# Mutating a minibinder against corrinoid adenosyltransferase

The surface covered by the binder, on a corrinoid adenosyltransferase from Candidatus Berkelbacteria, combined helices rich in charged residues with loops bearing exposed hydrophobic side chains. The binder had three helices and 66 residues.

Target sequence: MPIYTKKGDRGETGLPGGRRFVKTEVVFECLGALDQVNATIGLAVSTINKKTERELISFLVQLQSDLLSIGSLIAADKPSDNSPILAALGRKVTRMEIQIDDWDSKLPELKNFILPGGSQSASIMHLARVSTRQAERTFHRLPIKTHLEPVAVFLNRLSDFFFQCARYLNLRSRIADSIWRISDNLS

Starting binder: SRLSEAEQAILIARLAIEKIRANGEGGTARGKRIVRELRRRIPQVEKNPNSKRARRRLRRVWWRAQ

A model of the two together, with the target as the first chain:
């Protein structure tokens, strides 16, 4: 039995509803963007030191699970208030904020933009950051999202988390962030 | 170039606003909030260019635009 179906080949998915083709395209753009974030986290995890970063890796894997839960909320034909899933996302936002603040206290103050990069894991985390921004942009194009405000907050914080995580990973690798020198660009 | 710390912070904040617009994020809740906060804090640095506190508050907003 083939794993693929020919129904999807013609841009027909399976999402029911009236004006579903336009909504379906935006939904699948958002689901695809979320899938890319998830895969990028998986790649980042594969490059992170398992002996020294066990807690970070565990949290990143939890975020991968949260992204799947968000995908299921978005894919649902009829929006519903899934309070347990939404409450869990709220707790993850709080945990991300705590981690961001902890890293901020240990990292040098940024007086300029940085050039994304450094260690392999930090570079991949920057890819996760920008992929999250794309997922957020596609999410805001969804037609009914007021009951999913916790998802918007989660995606917003997740990109901040990946930025600071990349800086943390460079610190752990003893690689300085590359500073964009605005003065050099004004001469 | 010999930009003061205040001038540099303000210039980067203005570039952050343009980056949000150019990246298509100006219509998102995140982008709108960041732009609003940057526009509020730029005058605070302009009024008090020697204030490290005002510069720090502005910088904490614009790194989120990255």
């Amino acid at each position: 039995m083939p794993i693929y179906t020919k129904k999807g080949d013609r841009g027909e998915t399976g999402l029911p509803g009236g004006r579903r083709f336009v909504k379906t395209e935006v939904v699948f753009e958002c689901l695809g963007a979320l899938d890319q974030v998830n895969a990028t986290i998986g790649l980042a995890v594969s490059t992170i030191n398992k002996k020294t970063e066990r807690e970070l890796i565990s949290f990143l894997v939890q975020l991968q699970s949260d992204l799947l839960s968000i995908g299921s909320l978005i894919a649902a034909d009829k929006p519903s208030d899934n309070s347990p899933i939404l409450a869990a996302l709220g707790r993850k936002v709080t945990r991300m904020e705590i981690q961001i603040d902890d890293w901020d206290s240990k990292l040098p103050e940024l007086k300029n933009f940085i050039l994304p990069g450094g260690s392999q894991s930090a570079s991949i985390m920057h890819l996760a950051r920008v992929s999250t921004r794309q997922a957020e942009r596609t999410f805001h194009r969804l037609p009914i999202k007021t009951h999913l405000e916790p998802v918007a907050v989660f995606l917003n914080r997740l990109s901040d988390f990946f930025f600071q995580c990349a800086r943390y990973l460079n610190l752990r690798s003893r690689i300085a962030d590359s500073i964009w020198r605005i003065s050099d660009n004004l001469s | 170039s010999r930009l003061s710390e205040a001038e540099q912070a303000i210039l980067i904040a203005r570039l952050a606003i343009e980056k949000i617009r150019a990246n298509g994020e100006g219509g998102t809740a995140r982008g709108k909030r960041i732009v609003r906060e940057l526009r509020r804090r730029i005058p605070q640095v302009e009024k008090n260019p020697n204030s490290k506190r005002a510069r720090r508050r502005l910088r904490r907003v614009w790194w989120r635009a990255q």

All structures and binding effects described here were computed, not measured. Each mutant was made from the running best, initially the starting binder, and compared with it. Residues numbered up to 66 belong to the binder, and those from 100 onward to the target.

## E25K + W62Y

Binder E25, in a loop, formed salt bridges with target R133 and R137, while W62 in helix 3 lay against K111, N112 and F113. Predicted affinity fell sharply, and no reliable complex emerged. Lysine beside two arginines probably turned attraction into repulsion, although the smaller ring at 62 may also have mattered.

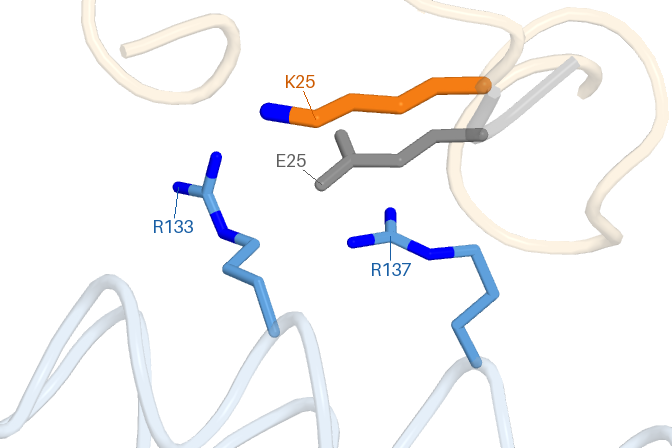
E25K near target R133 and R137, with the old side chain gray, the new one orange and target residues blue. Here and below, any dashes link polar atoms that lie close in one sampled model; the text follows the consensus of the predictions, so the two can differ.

## L11Y + R60I

L11 in helix 1 rested on target I182, and R60 in helix 3 paired with D104. The mutant ranked lower and could not be placed with confidence. Isoleucine cannot form a salt bridge, and tyrosine may have been too bulky.

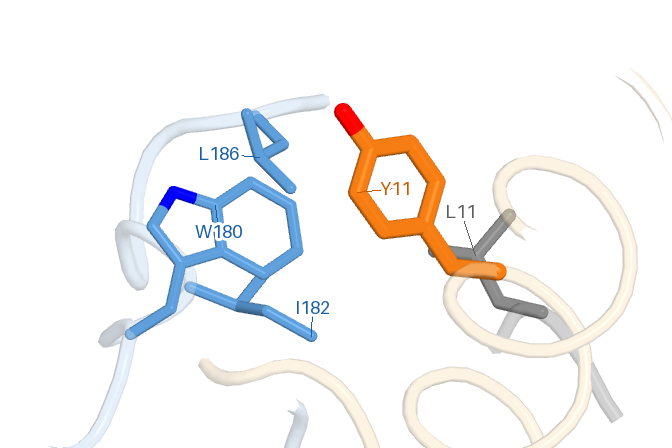
L11Y with target W180, I182 and L186.

## A16H + Q66A

A16 in helix 1 touched target F113. The terminal Q66 lay against F113 and F163, hydrogen-bonded to the I114 backbone, and used its own backbone to bond with R129 and R133. Predicted binding was much weaker, with an uncertain pose. Histidine may have crowded F113, and alanine could not supply glutamine's side-chain contacts.

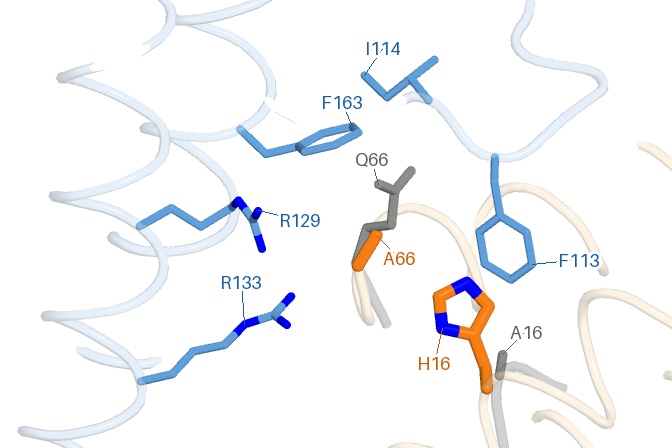
Q66A and A16H with target F113, I114, R129, R133 and F163.

## S1T + E25D

S1 had no stable contact, and E25 bridged target R133 and R137. Predicted affinity was essentially unchanged, so the starting binder stayed the running best. T1 grazed S183, and D25 kept only the R137 salt bridge. Retaining that charge pair was apparently enough here.

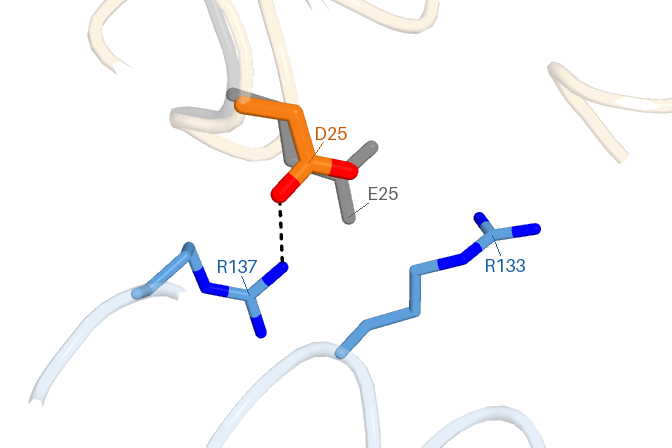
E25D with target R133 and R137.

## I12V + R64E

I12 in helix 1 nestled among target N112, F113 and I182. R64 in helix 3 paired with D160, sat near the similarly charged R157 and bonded to R133 through its backbone. The mutant scored below the running best and gave no dependable pose. Valine may have left a gap, and glutamate may have repelled D160.

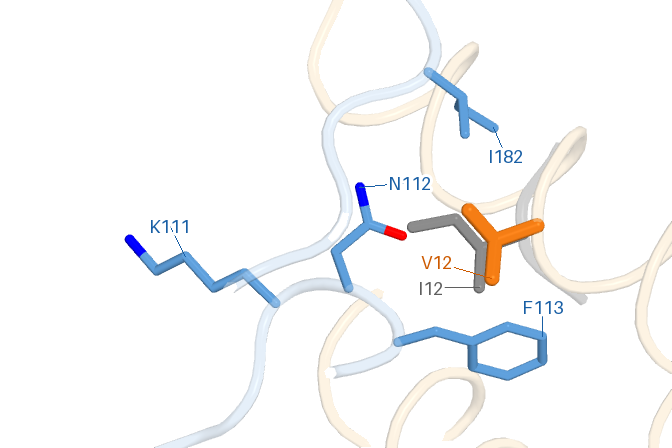
I12V with target K111, N112, F113 and I182.

## R33E + R59Y

R33 in helix 2 made no lasting contact, while R59 in helix 3 paired with target E109 and leaned on K111. Predicted affinity rose, and both mutations were carried forward in a new running best.

E33 hydrogen-bonded to N156, and Y59 lay against E109 and K111. R64 also gained a bond to N156, and the G27 backbone one to H140. Meanwhile, E25 lost its salt bridge to R133, and R30 lost its bonds to N156 and D160. Less positive charge facing an arginine-rich surface may have helped, as may the ring's packing, but the two effects could not be separated.

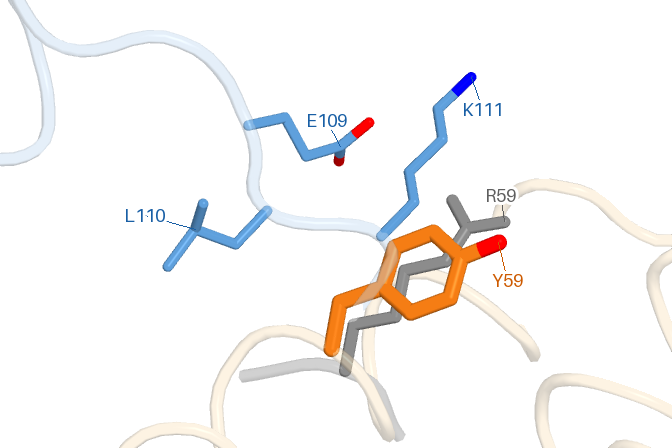
R59Y with target E109, L110 and K111.

## I12L + R30K

I12 contacted target N112, F113 and I182. R30 in helix 2 pressed against E136, N156 and the positive R133. The mutant ranked far lower, without a trustworthy pose. Both changes were conservative, so shape or reach was the likely problem, though this pair alone could not show at which position.

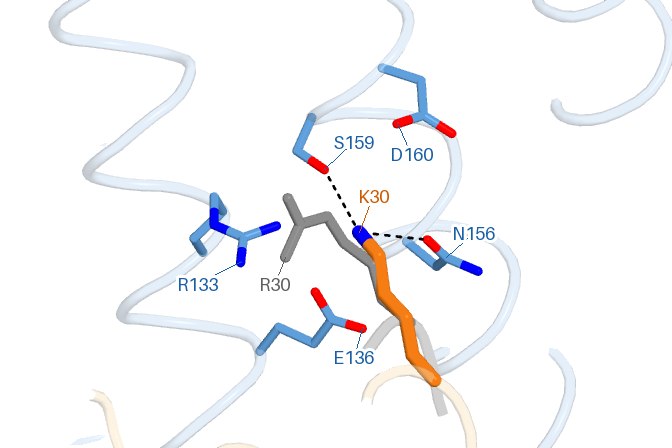
R30K with target R133, E136, N156, S159 and D160.

## E25D + E33D

E25 touched target R133 and paired with R137, and E33 bonded to N156. Predicted binding was weaker. D25 kept its salt bridge, but D33 lost contact, and R60 lost D104, although R30 regained its bonds to N156 and D160. Since E25D had been tolerated earlier, the shorter reach at 33 was the likelier cause.

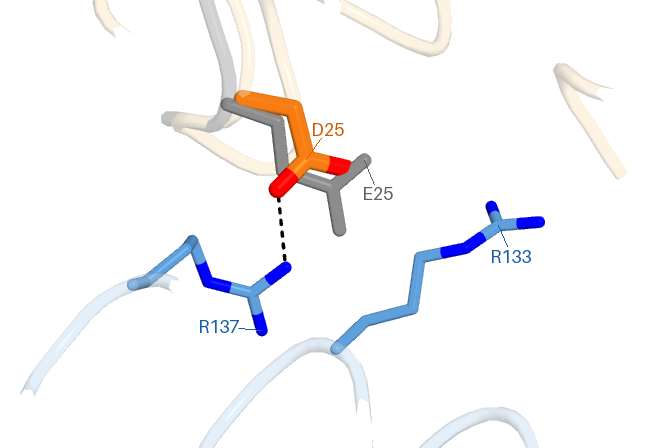
E25D with target R133 and R137.

## L15M + R60L

L15 in helix 1 sat against target W180, and R60 paired with D104. Predicted affinity dropped steeply, and the binder's placement became uncertain. This second hydrophobic replacement of R60 again removed the charge facing D104, though flexible methionine may also have fitted W180 less well.

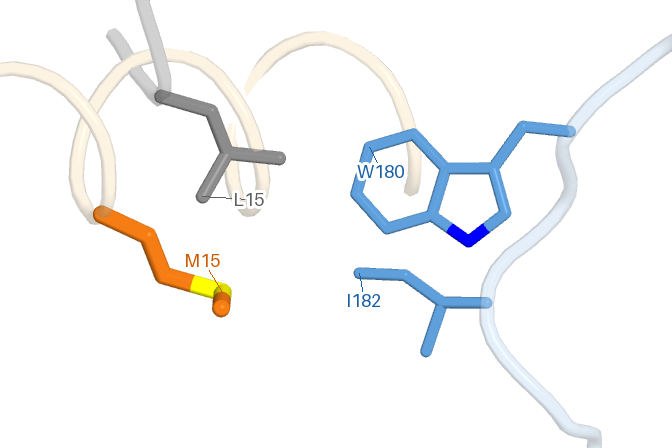
L15M with target W180 and I182.

## E25T + R60A

E25 and R60 formed salt bridges with target R137 and D104, respectively. The mutant scored far below the running best and yielded no reliable complex. Two neutral side chains could sustain neither charge pair, a plausible reason for the loss.

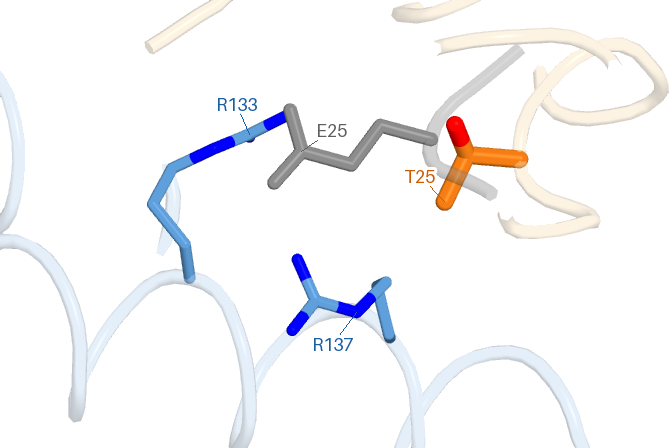
E25T with target R133 and R137.

## Q8Y + R30Y

Q8 in helix 1 only brushed target I182, while R30 lay against R133, E136 and N156. Predicted binding was far weaker, and the pose was unresolved. A rigid ring may have fitted poorly in the polar site around 30, but Y8 could have contributed too.

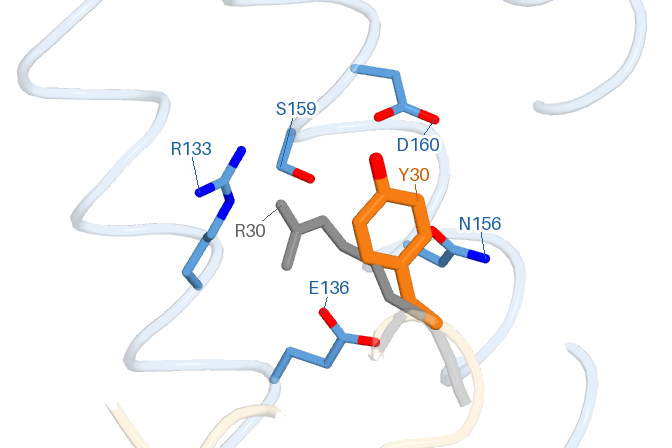
R30Y, with the mutant overlaid on the earlier design's pose, beside target R133, E136, N156, S159 and D160.

## L3F + A65M

L3, in the N-terminal loop, touched target L186, and the backbone of A65 in helix 3 bonded to R133. The mutant ranked much lower. Both contacts survived, M65 reached F113, and the E25–R133 and R30–D160 salt bridges returned, while R64 lost its backbone bond to R133. These contacts did not explain so large a fall.

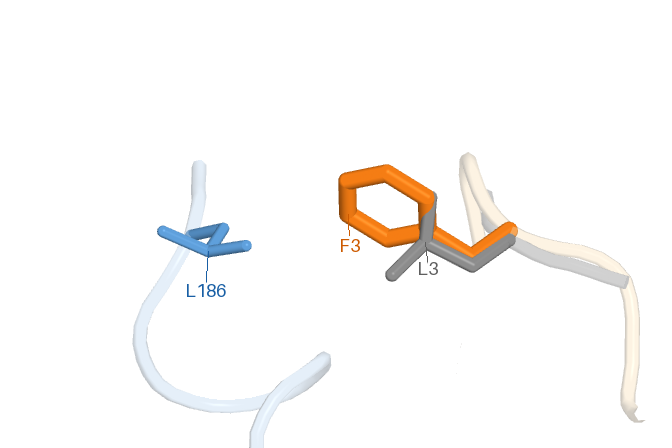
L3F with target L186.

## R30N + R56E

R30 contacted target R133, E136 and N156, and R56 in helix 3 paired with E109. Predicted affinity fell. The shorter N30 touched only N156, forming a hydrogen bond, and E56 placed a negative charge beside E109. Repulsion there and reduced packing at 30 were both plausible causes.

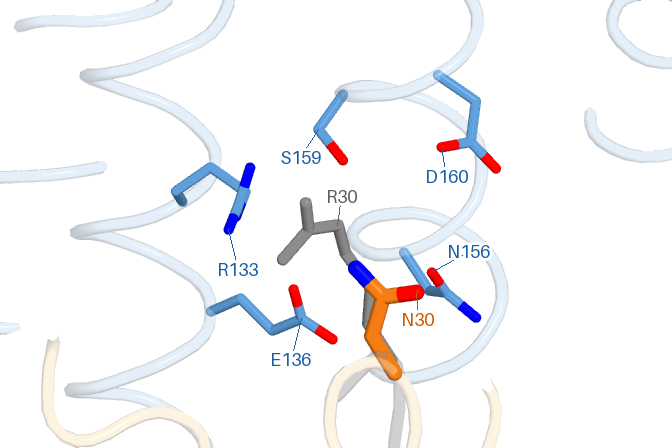
R30N with target R133, E136, N156, S159 and D160.

## R64K + A65M

R64 bonded to target N156 and paired with D160 near R157, and the backbones of both R64 and A65 bonded to R133. The mutant scored far lower, with no dependable placement. Lysine kept the charge but perhaps could not span both partners. However, A65M had now appeared in two large losses and was equally suspect.

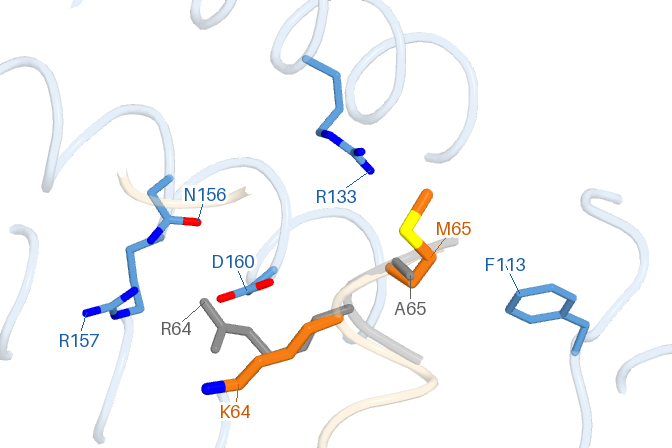
R64K and A65M with target F113, R133, N156, R157 and D160.

## S1N + L15I

S1 had no persistent partner, and L15 rested on target W180. Predicted binding weakened greatly. Neither new residue held a contact, and the binder shifted: I12 left N112 and A16 left F113, although E25 and R30 gained polar bonds. Isoleucine, which branches nearer the backbone, probably disturbed the seating of helix 1.

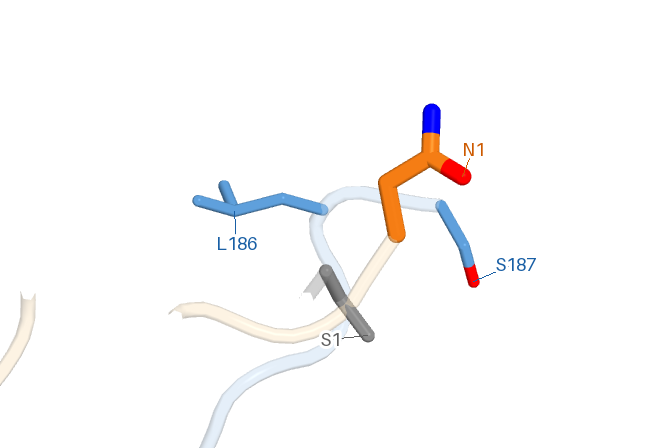
S1N with target L186 and S187.

## E25Y + R60T

E25 paired with target R137, and R60 with D104. The mutant ranked far below the running best, with no credible pose. As with E25T + R60A, losing both charges was the likely reason, and hydroxyl groups apparently could not substitute.

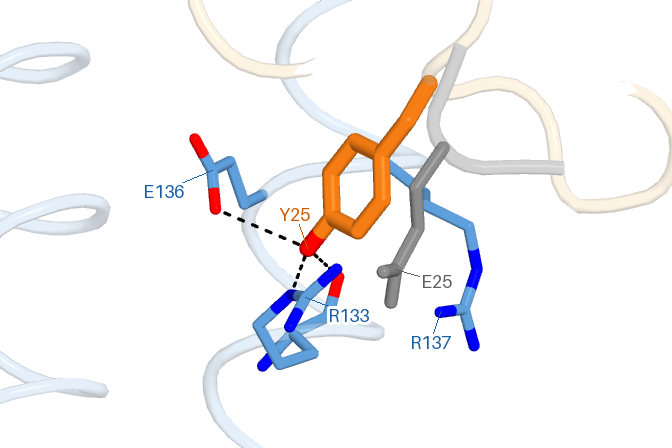
E25Y with target R133, E136 and R137.

## Q8R + R30K

Q8 made glancing contact with target I182, and R30 lay against R133, E136 and N156. Predicted affinity rose sharply, and this mutant became the running best.

R8 hydrogen-bonded to N112 and the K111 backbone while packing against I182 and S183. K30 paired with D160, hydrogen-bonded to N156 and S159, and bonded to E136 through its backbone. E25 regained its R133 salt bridge, and R64 lost its backbone bond to R133. Arginine's length probably tied the two target loops to helix 1, and lysine's compact tip may have suited the polar site, but neither mutation was tested alone. The result suggested that I12L had driven the earlier loss with R30K.

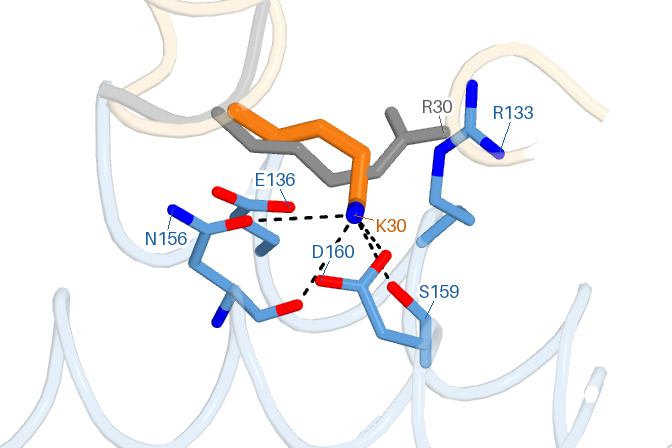
R30K with target R133, E136, N156, S159 and D160.

## The best design and what the target favors

The overall best carried Q8R + R30K + R33E + R59Y. It ranked far above the starting binder, with a confidently predicted interface.

Final binder: SRLSEAERAILIARLAIEKIRANGEGGTAKGKEIVRELRRRIPQVEKNPNSKRARRRLYRVWWRAQ

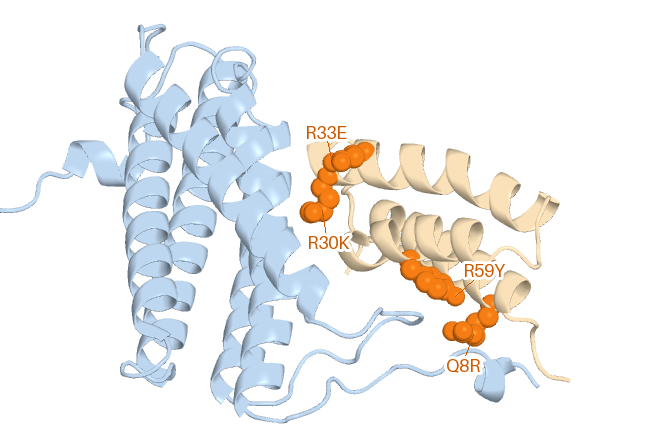
The whole final complex, target pale blue and binder pale orange, with side chains that differ from the start as orange spheres.

The predictions favored a closely fitted hydrophobic face: binder L11, I12, L15 and A16 against target F113, W180 and I182. Helix 3 added aromatic packing, with Y59 and W62 along the E109–F113 loop and W63 on F163, and Q66 supplied terminal hydrogen bonds.

Around this face, they favored matched charges: an acid at binder 25 for target R137, arginines at 56, 60 and 64 for E109, D104 and D160, and lysine at 30 for D160. Long polar side chains suited the remaining sites, with arginine at 8 reaching N112 and glutamate at 33 reaching N156.

Because mutations came in pairs, individual preferences remained inferences. The predictions argued against reversing or removing paired charges, enlarging A16 or A65, shortening E33, and even conservative swaps at I12 or L15.